Biochemist: The target is a HicB family antitoxin from a type II toxin-antitoxin system of Lactobacillaceae, possibly a single domain of it: MSESKFTSYPAVFSQVGHPITVVFPDIPELTVSGENYAEAIVNATTSLKRYLEKNRNSNPSSKPSALKNVRDSFPKNLVQLVAVELNN

The starting binder is a nanobody, numbered sequentially along its chain: QVQLVESVGGLVQPGDSLRLSCAASGPNFSEYEFAWFRQVPGKEREFVSHIRRDGSTNYADSVEGRFTISRDSAKRTVYLQMNTLAPEDTAAYYCAAILRVKPDGETVAYISSWGQGTLVTVSS

Structure prediction before any mutation:
């Protein structure tokens, strides 16, 4: 039986007008950028997927921060969940 | 970019059924896949179900056999039929629109849009 599962983390996007930078407060080593919002989301999703696949068996106790808390901490940024499909 | 609006949820009793709908506005409905997620206050948003472009479906273990996702291209609407509801199904339910791309030759599914969420309460 093939299952498709999603896991999500909040991400903080830089302001529009330059390469858009995306950071994950819960995974500080992940920083990506895109020339526009759509490219930035794709790059963020790709990097998060690779990170989670690489670390599948290591530290499962890291929980994503609540979206509301991250938005409160970054009130001038776009903050949105980035979700990754993890297939088994 | 598609915009998503969920139907009004509700307060129901254990064992009841409820059908949620998610209206999608914008171009290219048929190019999207769709998913439902849910979130209990104070917890992470969790996957519920997924429907692909070809109509194939996938479910979280906790809802499989009770919930059914479907899509109607003519009405530009995604549905979640929830049967045999239990108190643990109480949550805010969100629909999501998914696109697949191959940025480096590897297929990646990403969520392009989230709905605003709708509350479903199953009394205990």

Structural biologist: Every structure and effect described here rests on computational prediction rather than measurement.

Biochemist: Consider D104L with V108I in the binder's CDR3 loop. Asp104 forms a salt bridge with the target's Arg50, and Val108 rests against Thr45 and Thr46 on a target helix. Worth it?

Structural biologist: Probably, yes. A gain in binding is predicted, so this variant becomes the parent for further swaps. Leu104 only grazes Arg50, while Ile108 holds both threonines. The larger isoleucine may cover the helix better, but with two swaps together neither can take the credit.

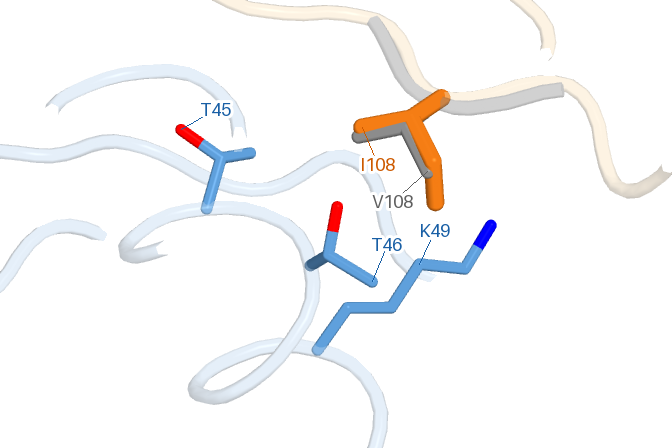
V108I beside target Thr45, Thr46 and Lys49, with the old side chain gray, the new one orange and target residues blue. These views use one predicted model apiece and draw its polar contacts as dashes; only those that persist from model to model count as bonds in the text.

Biochemist: In the same loop, Pro103 sits against the target's Val42. Does P103V undermine what the parent already does well?

Structural biologist: No, it is predicted to build on it, and the swap is carried forward. Val103 lightly brushes target Val42, Thr46 and Arg50. Such faint contacts hardly explain the gain; perhaps removing proline's backbone constraint lets the loop settle better.

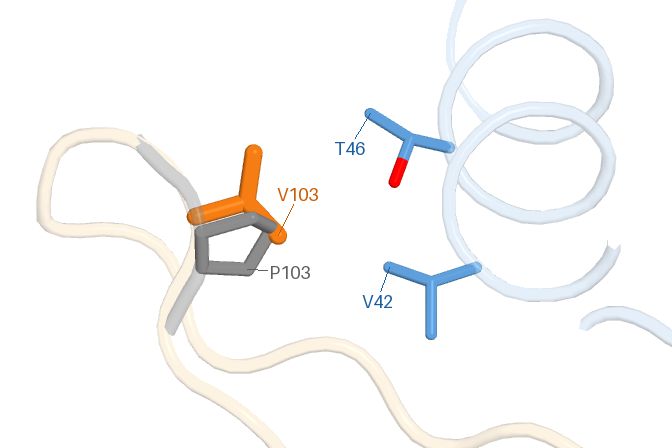
P103V with target Val42 and Thr46.

Biochemist: His50 in CDR2 lies against the target's Phe6, and Val101 in CDR3 against its Val42. Does the variant with H50I and V101L bind less well than the parent?

Structural biologist: Yes, far less well in the prediction. Leu101 still meets Val42, but Ile50 has no stable partner. Binder Phe47 also loses target Lys5, and binder Glu106 its salt bridge to Arg50, though Ile108 gains target Lys49. Uncovering part of Phe6 may be costly, but the leucine could contribute too.

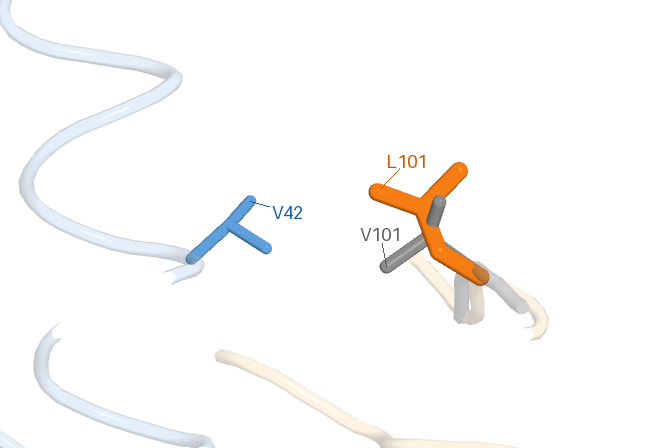
V101L with target Val42.

Biochemist: Asn58 in CDR2 just reaches the target's Lys5, and binder Val103 skims Val42, Thr46 and Arg50. After N58G and V103I, does the binder attach better?

Structural biologist: No, it is expected to attach less well. Gly58 makes no lasting contact, and Ile103 brushes only Val42 and Thr46. Binder Val101 slips off Val42, while Phe47 and Ile108 pick up target Ser4 and Lys49, respectively. Extra bulk may shift CDR3, or glycine may loosen CDR2.

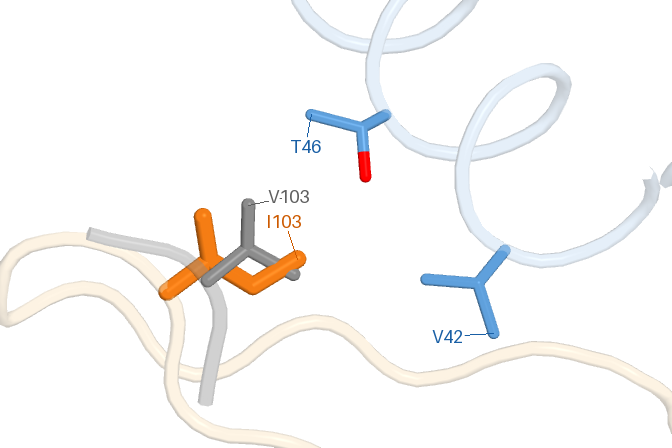
V103I with target Val42 and Thr46.

Biochemist: Ile111 in CDR3 leans on Ala83 in a target strand. True or false: I111L changes binding very little.

Structural biologist: False; predicted binding deteriorates. Leu111 keeps Ala83 and also reaches target Phe6, so the contacts don't explain the loss. Isoleucine's branching close to the backbone may simply suit this spot better.

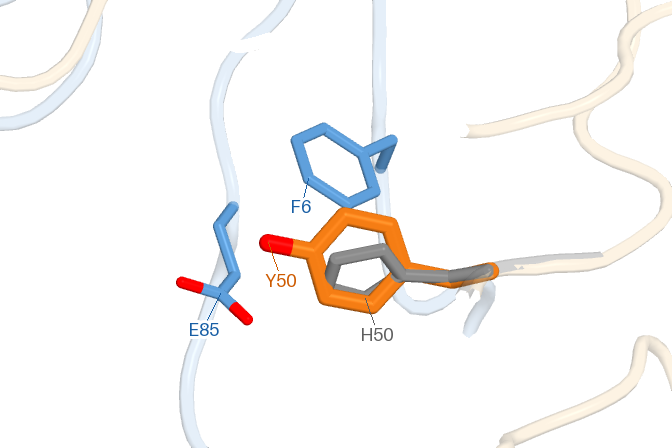
H50Y with target Phe6 and Glu85.

Biochemist: Is that caption's swap part of a separate variant?

Structural biologist: Yes, H50Y belongs to a variant that precedes I111L and shares its parent.

Biochemist: That variant pairs H50Y with R100Y. Binder His50 touches target Phe6, and Arg100 in CDR3 forms a salt bridge with target Glu85. Worth it?

Structural biologist: Probably not; binding is predicted to fall sharply. The binder cannot be placed reliably, so its new contacts are unknown. Tyrosine cannot replace arginine's charge, and a larger ring at position 50 might crowd Phe6. Neither this pair nor I111L is kept.

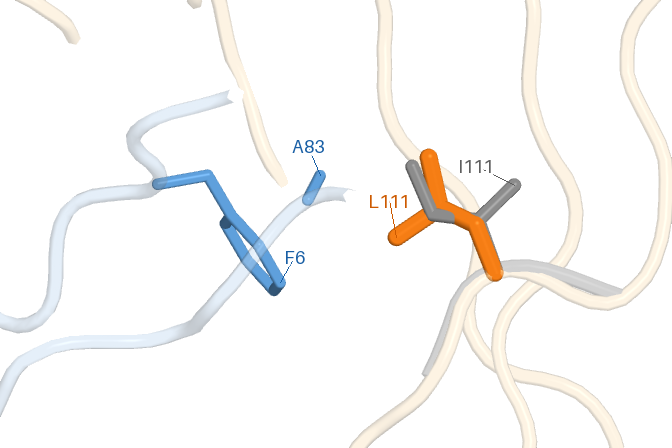
I111L with target Phe6 and Ala83.

Biochemist: In the parent's CDR3, neither Lys102 nor Leu104 has a steady hold on the target. Do K102R and L104D undermine what the parent does well?

Structural biologist: No, they are predicted to improve on it, and this variant becomes the parent. The restored Asp104 regains its salt bridge with target Arg50, while Arg102 finds no stable partner. Charge pairing is a plausible reason, although an indirect effect of the arginine cannot be separated out.

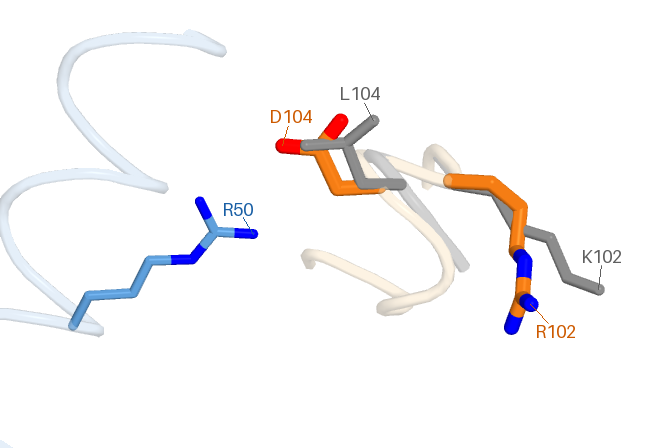
L104D and K102R with target Arg50.

Biochemist: Binder Ile108 covers target Thr45 and Thr46, and Tyr110, also in CDR3, lies across Ile41, Val42 and Thr45 of that helix. Does the variant with I108P and Y110F bind less well?

Structural biologist: Yes, much less well by prediction, with no dependable arrangement of the complex. Proline restricts the backbone and removes an amide hydrogen, while phenylalanine lacks tyrosine's hydroxyl. Either could disturb the loop's fit to the helix.

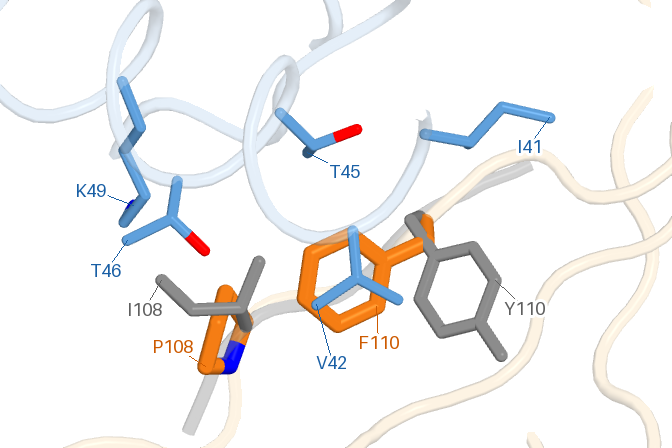
Y110F and I108P with target Ile41, Val42, Thr45, Thr46 and Lys49.

Biochemist: Asp54 in CDR2 has no persistent contact with the target. Does the binder attach better after D54G?

Structural biologist: No, it is expected to attach about as before. Gly54 makes no lasting contact either, which probably explains why losing the charge matters so little. The parent keeps Asp54.

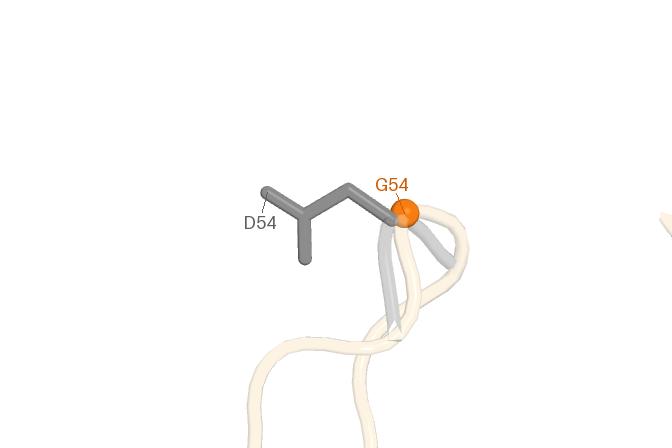
D54G, with no target residue near enough to draw.

Biochemist: Take I108H alone, replacing the binder isoleucine that rests on target Thr45 and Thr46. True or false: binding changes very little.

Structural biologist: False; computed binding deteriorates greatly. His108 keeps Thr46 but loses Thr45. Binder Glu106 also loses its salt bridge to target Lys49, and no longer sits near the like-charged Glu53. A flat, polar ring seems a poor substitute for an aliphatic side chain that can nestle against threonine methyl groups.

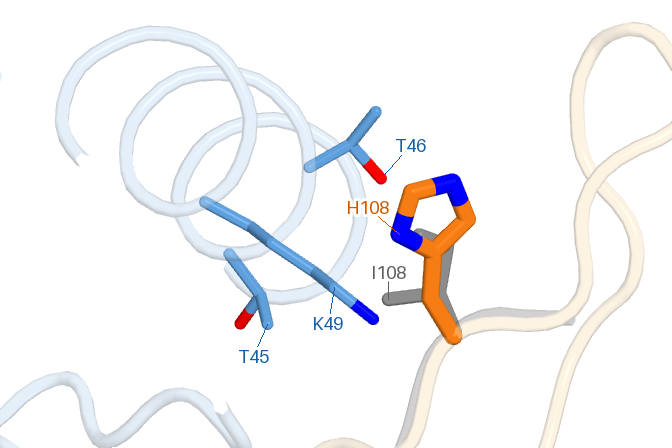
I108H with target Thr45, Thr46 and Lys49.

Biochemist: What about I108T with Y110N? Between them, the binder's Ile108 and Tyr110 cover target Ile41, Val42, Thr45 and Thr46. Worth making?

Structural biologist: Probably not; a steep drop in binding is predicted. Thr108 only skims target Thr46 and Lys49. Asn110 touches Thr45 and hydrogen-bonds to it, but gives up Ile41 and Val42. In the binder's framework, Trp114 loses target Gln80 and its hydrogen bond to the Leu81 backbone. The new polar bond apparently cannot repay the lost nonpolar cover.

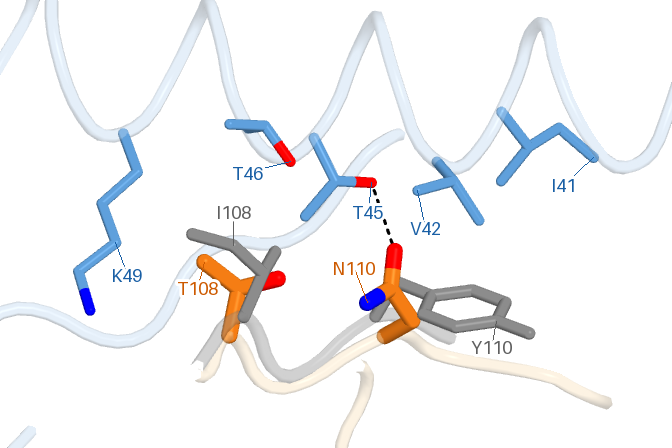
Y110N and I108T with target Ile41, Val42, Thr45, Thr46 and Lys49.

Biochemist: Binder Asn58 grazes target Lys5, and Tyr110 spans target Ile41, Val42 and Thr45. Do N58R and Y110Q undermine the parent's hold?

Structural biologist: Yes, they are predicted to undermine it severely, and no trustworthy binding geometry emerges. Glutamine lacks the broad aromatic face that suits those helix residues, and arginine might be repelled by Lys5, but the two effects cannot be untangled.

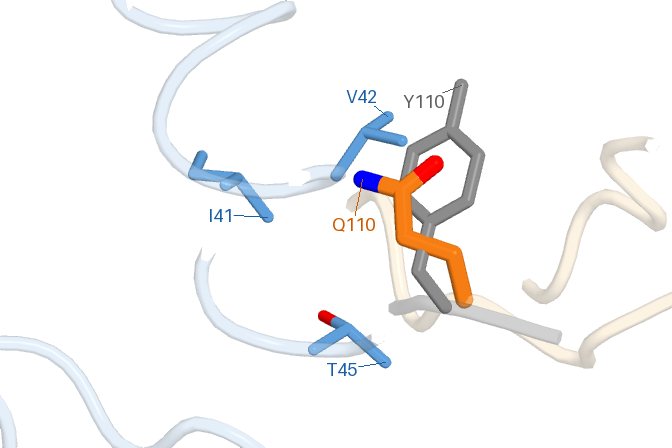
Y110Q with target Ile41, Val42 and Thr45.

Biochemist: Glu106 in CDR3 forms salt bridges with target Lys49 and Arg50, though it lies near the negative Glu53. Tyr110 covers target Ile41, Val42 and Thr45. Does the variant with E106L and Y110N bind less well?

Structural biologist: Yes, modelled binding is far weaker. Leu106 merely brushes target Thr46, Lys49 and Arg50, and Asn110 scarcely reaches the tyrosine's partners. Binder Asp104 loses its bridge to Arg50, and Trp114 again loses Gln80 and the bond to Leu81. The variant probably suffers from giving up charge pairing and close packing together.

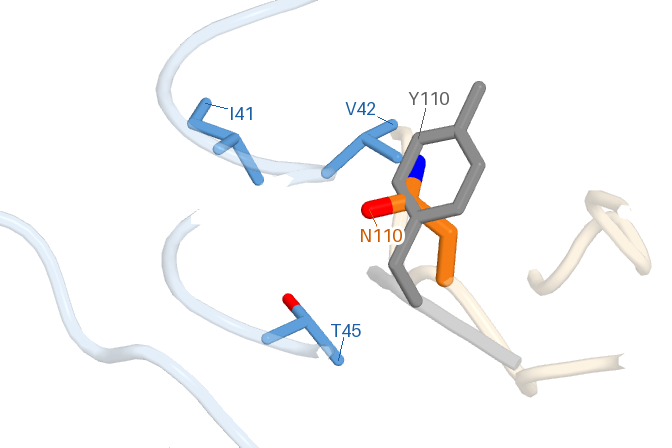
Y110N with target Ile41, Val42 and Thr45.

Biochemist: Y110M alone puts a flexible, nonpolar chain where the binder's tyrosine meets target Ile41, Val42 and Thr45. Does it attach better?

Structural biologist: No, it is predicted to attach much less well. Met110 retains only Val42. Binder Val101 loses Val42, Glu106 its bridge to Lys49, and Trp114 its contact with Gln80, although Ile108 and Ala109 gain target Lys49 and Glu85, respectively. Hydrophobicity alone seems insufficient; the site probably needs tyrosine's breadth and rigidity.

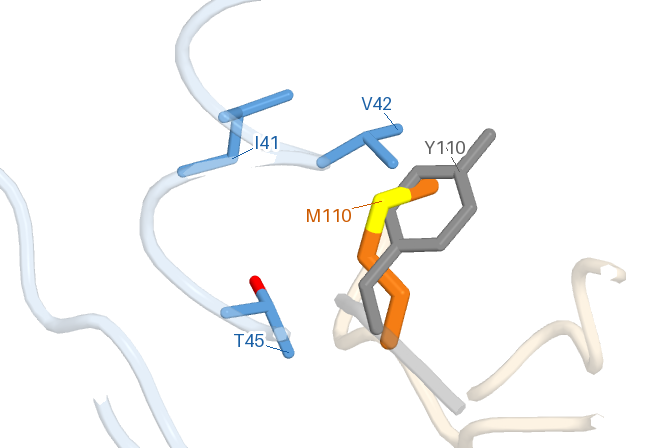
Y110M with target Ile41, Val42 and Thr45.

Biochemist: Binder Asp104 pairs with target Arg50, and Ile108 sits on target Thr45 and Thr46. True or false: D104Y with I108H makes little difference to binding.

Structural biologist: False; predicted binding is far worse, and the complex is too uncertain to read contacts from. I108H is already very damaging alone, so this says little about Tyr104, although it cannot form the salt bridge.

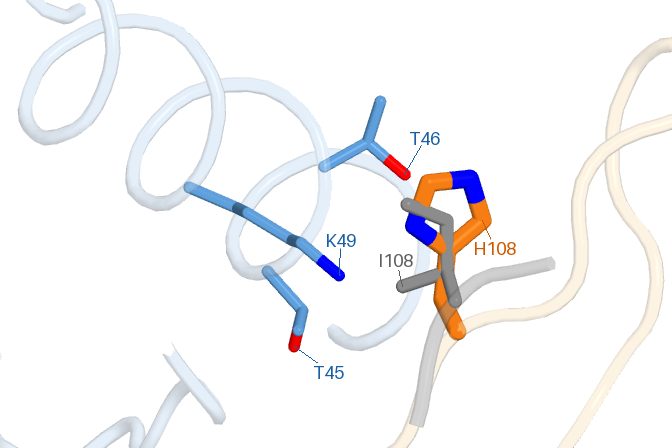
I108H with target Thr45, Thr46 and Lys49.

Biochemist: Consider E106Q and A109K in CDR3. Glu106 bridges to target Lys49 and Arg50, while Ala109 lightly touches target Thr45, Ala83 and Glu85. Worth it?

Structural biologist: Probably not; binding is expected to fall a long way. Lys109 forms a salt bridge with Glu85, but binder Arg100 loses its own. Gln106 only grazes Lys49, and Trp114 loses its hydrogen bond to target Leu81. The lysine may just displace an existing partner while the glutamine sacrifices a useful charge.

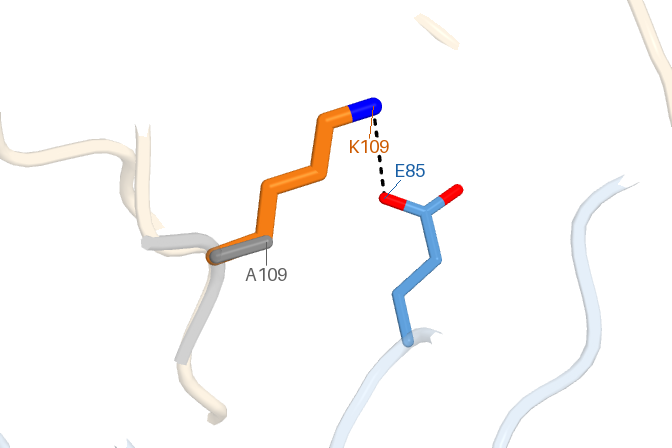
A109K with target Glu85.

Biochemist: Ile98 in CDR3 presses against target Phe6, and Ile108 against target Thr45 and Thr46. Do I98V and I108S undermine the parent?

Structural biologist: Yes, badly, according to the prediction. Val98 still meets Phe6, but Ser108 only skims target Thr46 and Lys49, and Trp114 loses its bond to Leu81. Binder Phe37 gains target Ala83, Ala109 gains Glu85, and the binder's Thr107 backbone hydrogen-bonds to Lys49, without rescuing it. Serine may be too small and polar for the helix, though its effect isn't isolated.

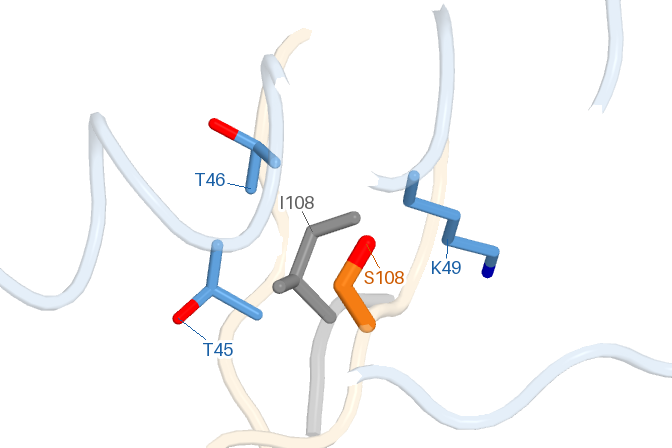
I108S with target Thr45, Thr46 and Lys49.

Biochemist: Binder Val103 makes only glancing contact with target Val42, Thr46 and Arg50. After V103Y, does the binder attach better?

Structural biologist: No, it attaches less well in the prediction. Tyr103 settles against Val42 and Thr46 and hydrogen-bonds to target Asn43, so the contacts don't account for the decline. Accommodating the large ring might strain the loop.

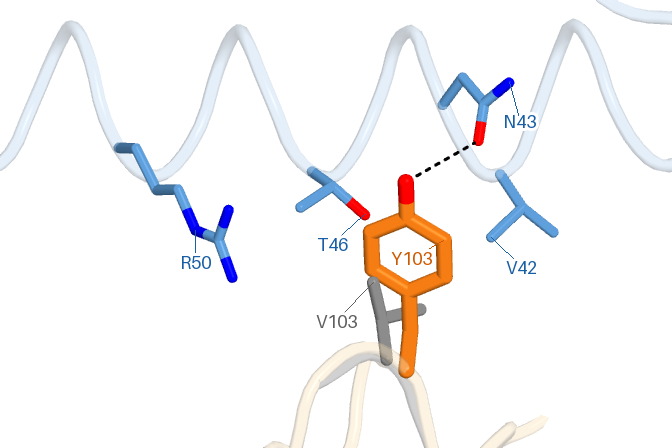
V103Y with target Val42, Asn43, Thr46 and Arg50.

Biochemist: Binder Ile98 lies against target Phe6, and Ala109 just reaches target Thr45, Ala83 and Glu85. Does the variant with I98W and A109H bind less well than the parent?

Structural biologist: Yes, it is predicted to bind far less well, and its position on the target is unresolved. Both swaps add bulky rings where there may be little room, so crowding is plausible at either site.

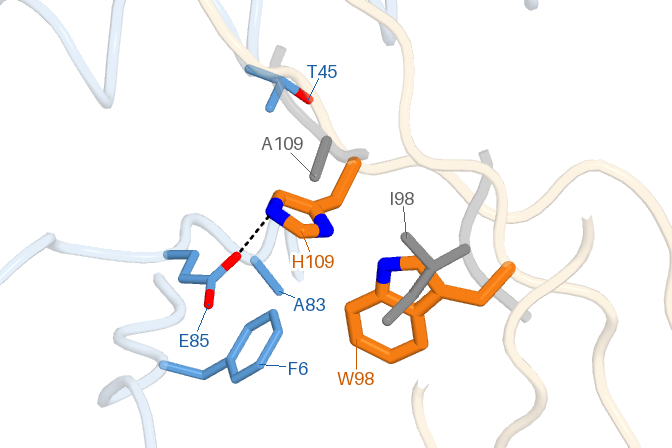
A109H and I98W with target Phe6, Thr45, Ala83 and Glu85.

Biochemist: Which design comes out best overall?

Structural biologist: The parent carrying K102R, P103V and V108I, with the original Asp104 restored. Its interface is modelled confidently, and it is predicted to bind far better than the starting nanobody. Its sequence is: QVQLVESVGGLVQPGDSLRLSCAASGPNFSEYEFAWFRQVPGKEREFVSHIRRDGSTNYADSVEGRFTISRDSAKRTVYLQMNTLAPEDTAAYYCAAILRVRVDGETIAYISSWGQGTLVTVSS

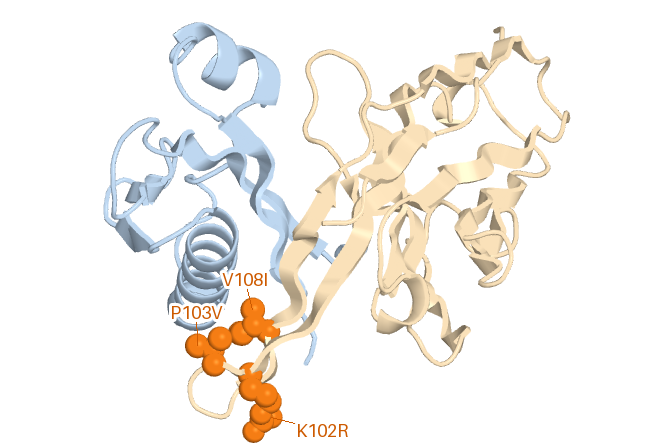
The whole final complex, with the target pale blue, the binder pale orange and the side chains that differ from the start as orange spheres.

Biochemist: So what does this target want from a binder?

Structural biologist: The predictions favor a CDR3 that lays well-shaped, largely nonpolar side chains along the target helix: Tyr110 across Ile41, Val42 and Thr45, Ile108 on Thr45 and Thr46, and Val101 on Val42. Single swaps make the strongest case for Tyr110 and Ile108. They also favor valine over proline or tyrosine at binder position 103, and isoleucine over leucine at 111, facing target Ala83.

Around that core, the favored design pairs binder Asp104 and Glu106 with the target's basic Lys49 and Arg50 patch, and binder Arg100 with Glu85. The binder's Phe37, Phe47, His50 and Ile98 surround target Phe6, while its Trp114 holds target Gln80 and Leu81. These features look worth preserving, though no single swap isolates them.

The predictions argue against histidine at 108 and methionine at 110. With less certainty about the individual swaps, they also disfavor small polar residues at either position, proline at 108, removing the charge at 100 or 106, and bulky rings at 98 and 109. An added hydrogen bond or salt bridge is no assurance of better predicted binding, especially when existing contacts are lost in exchange.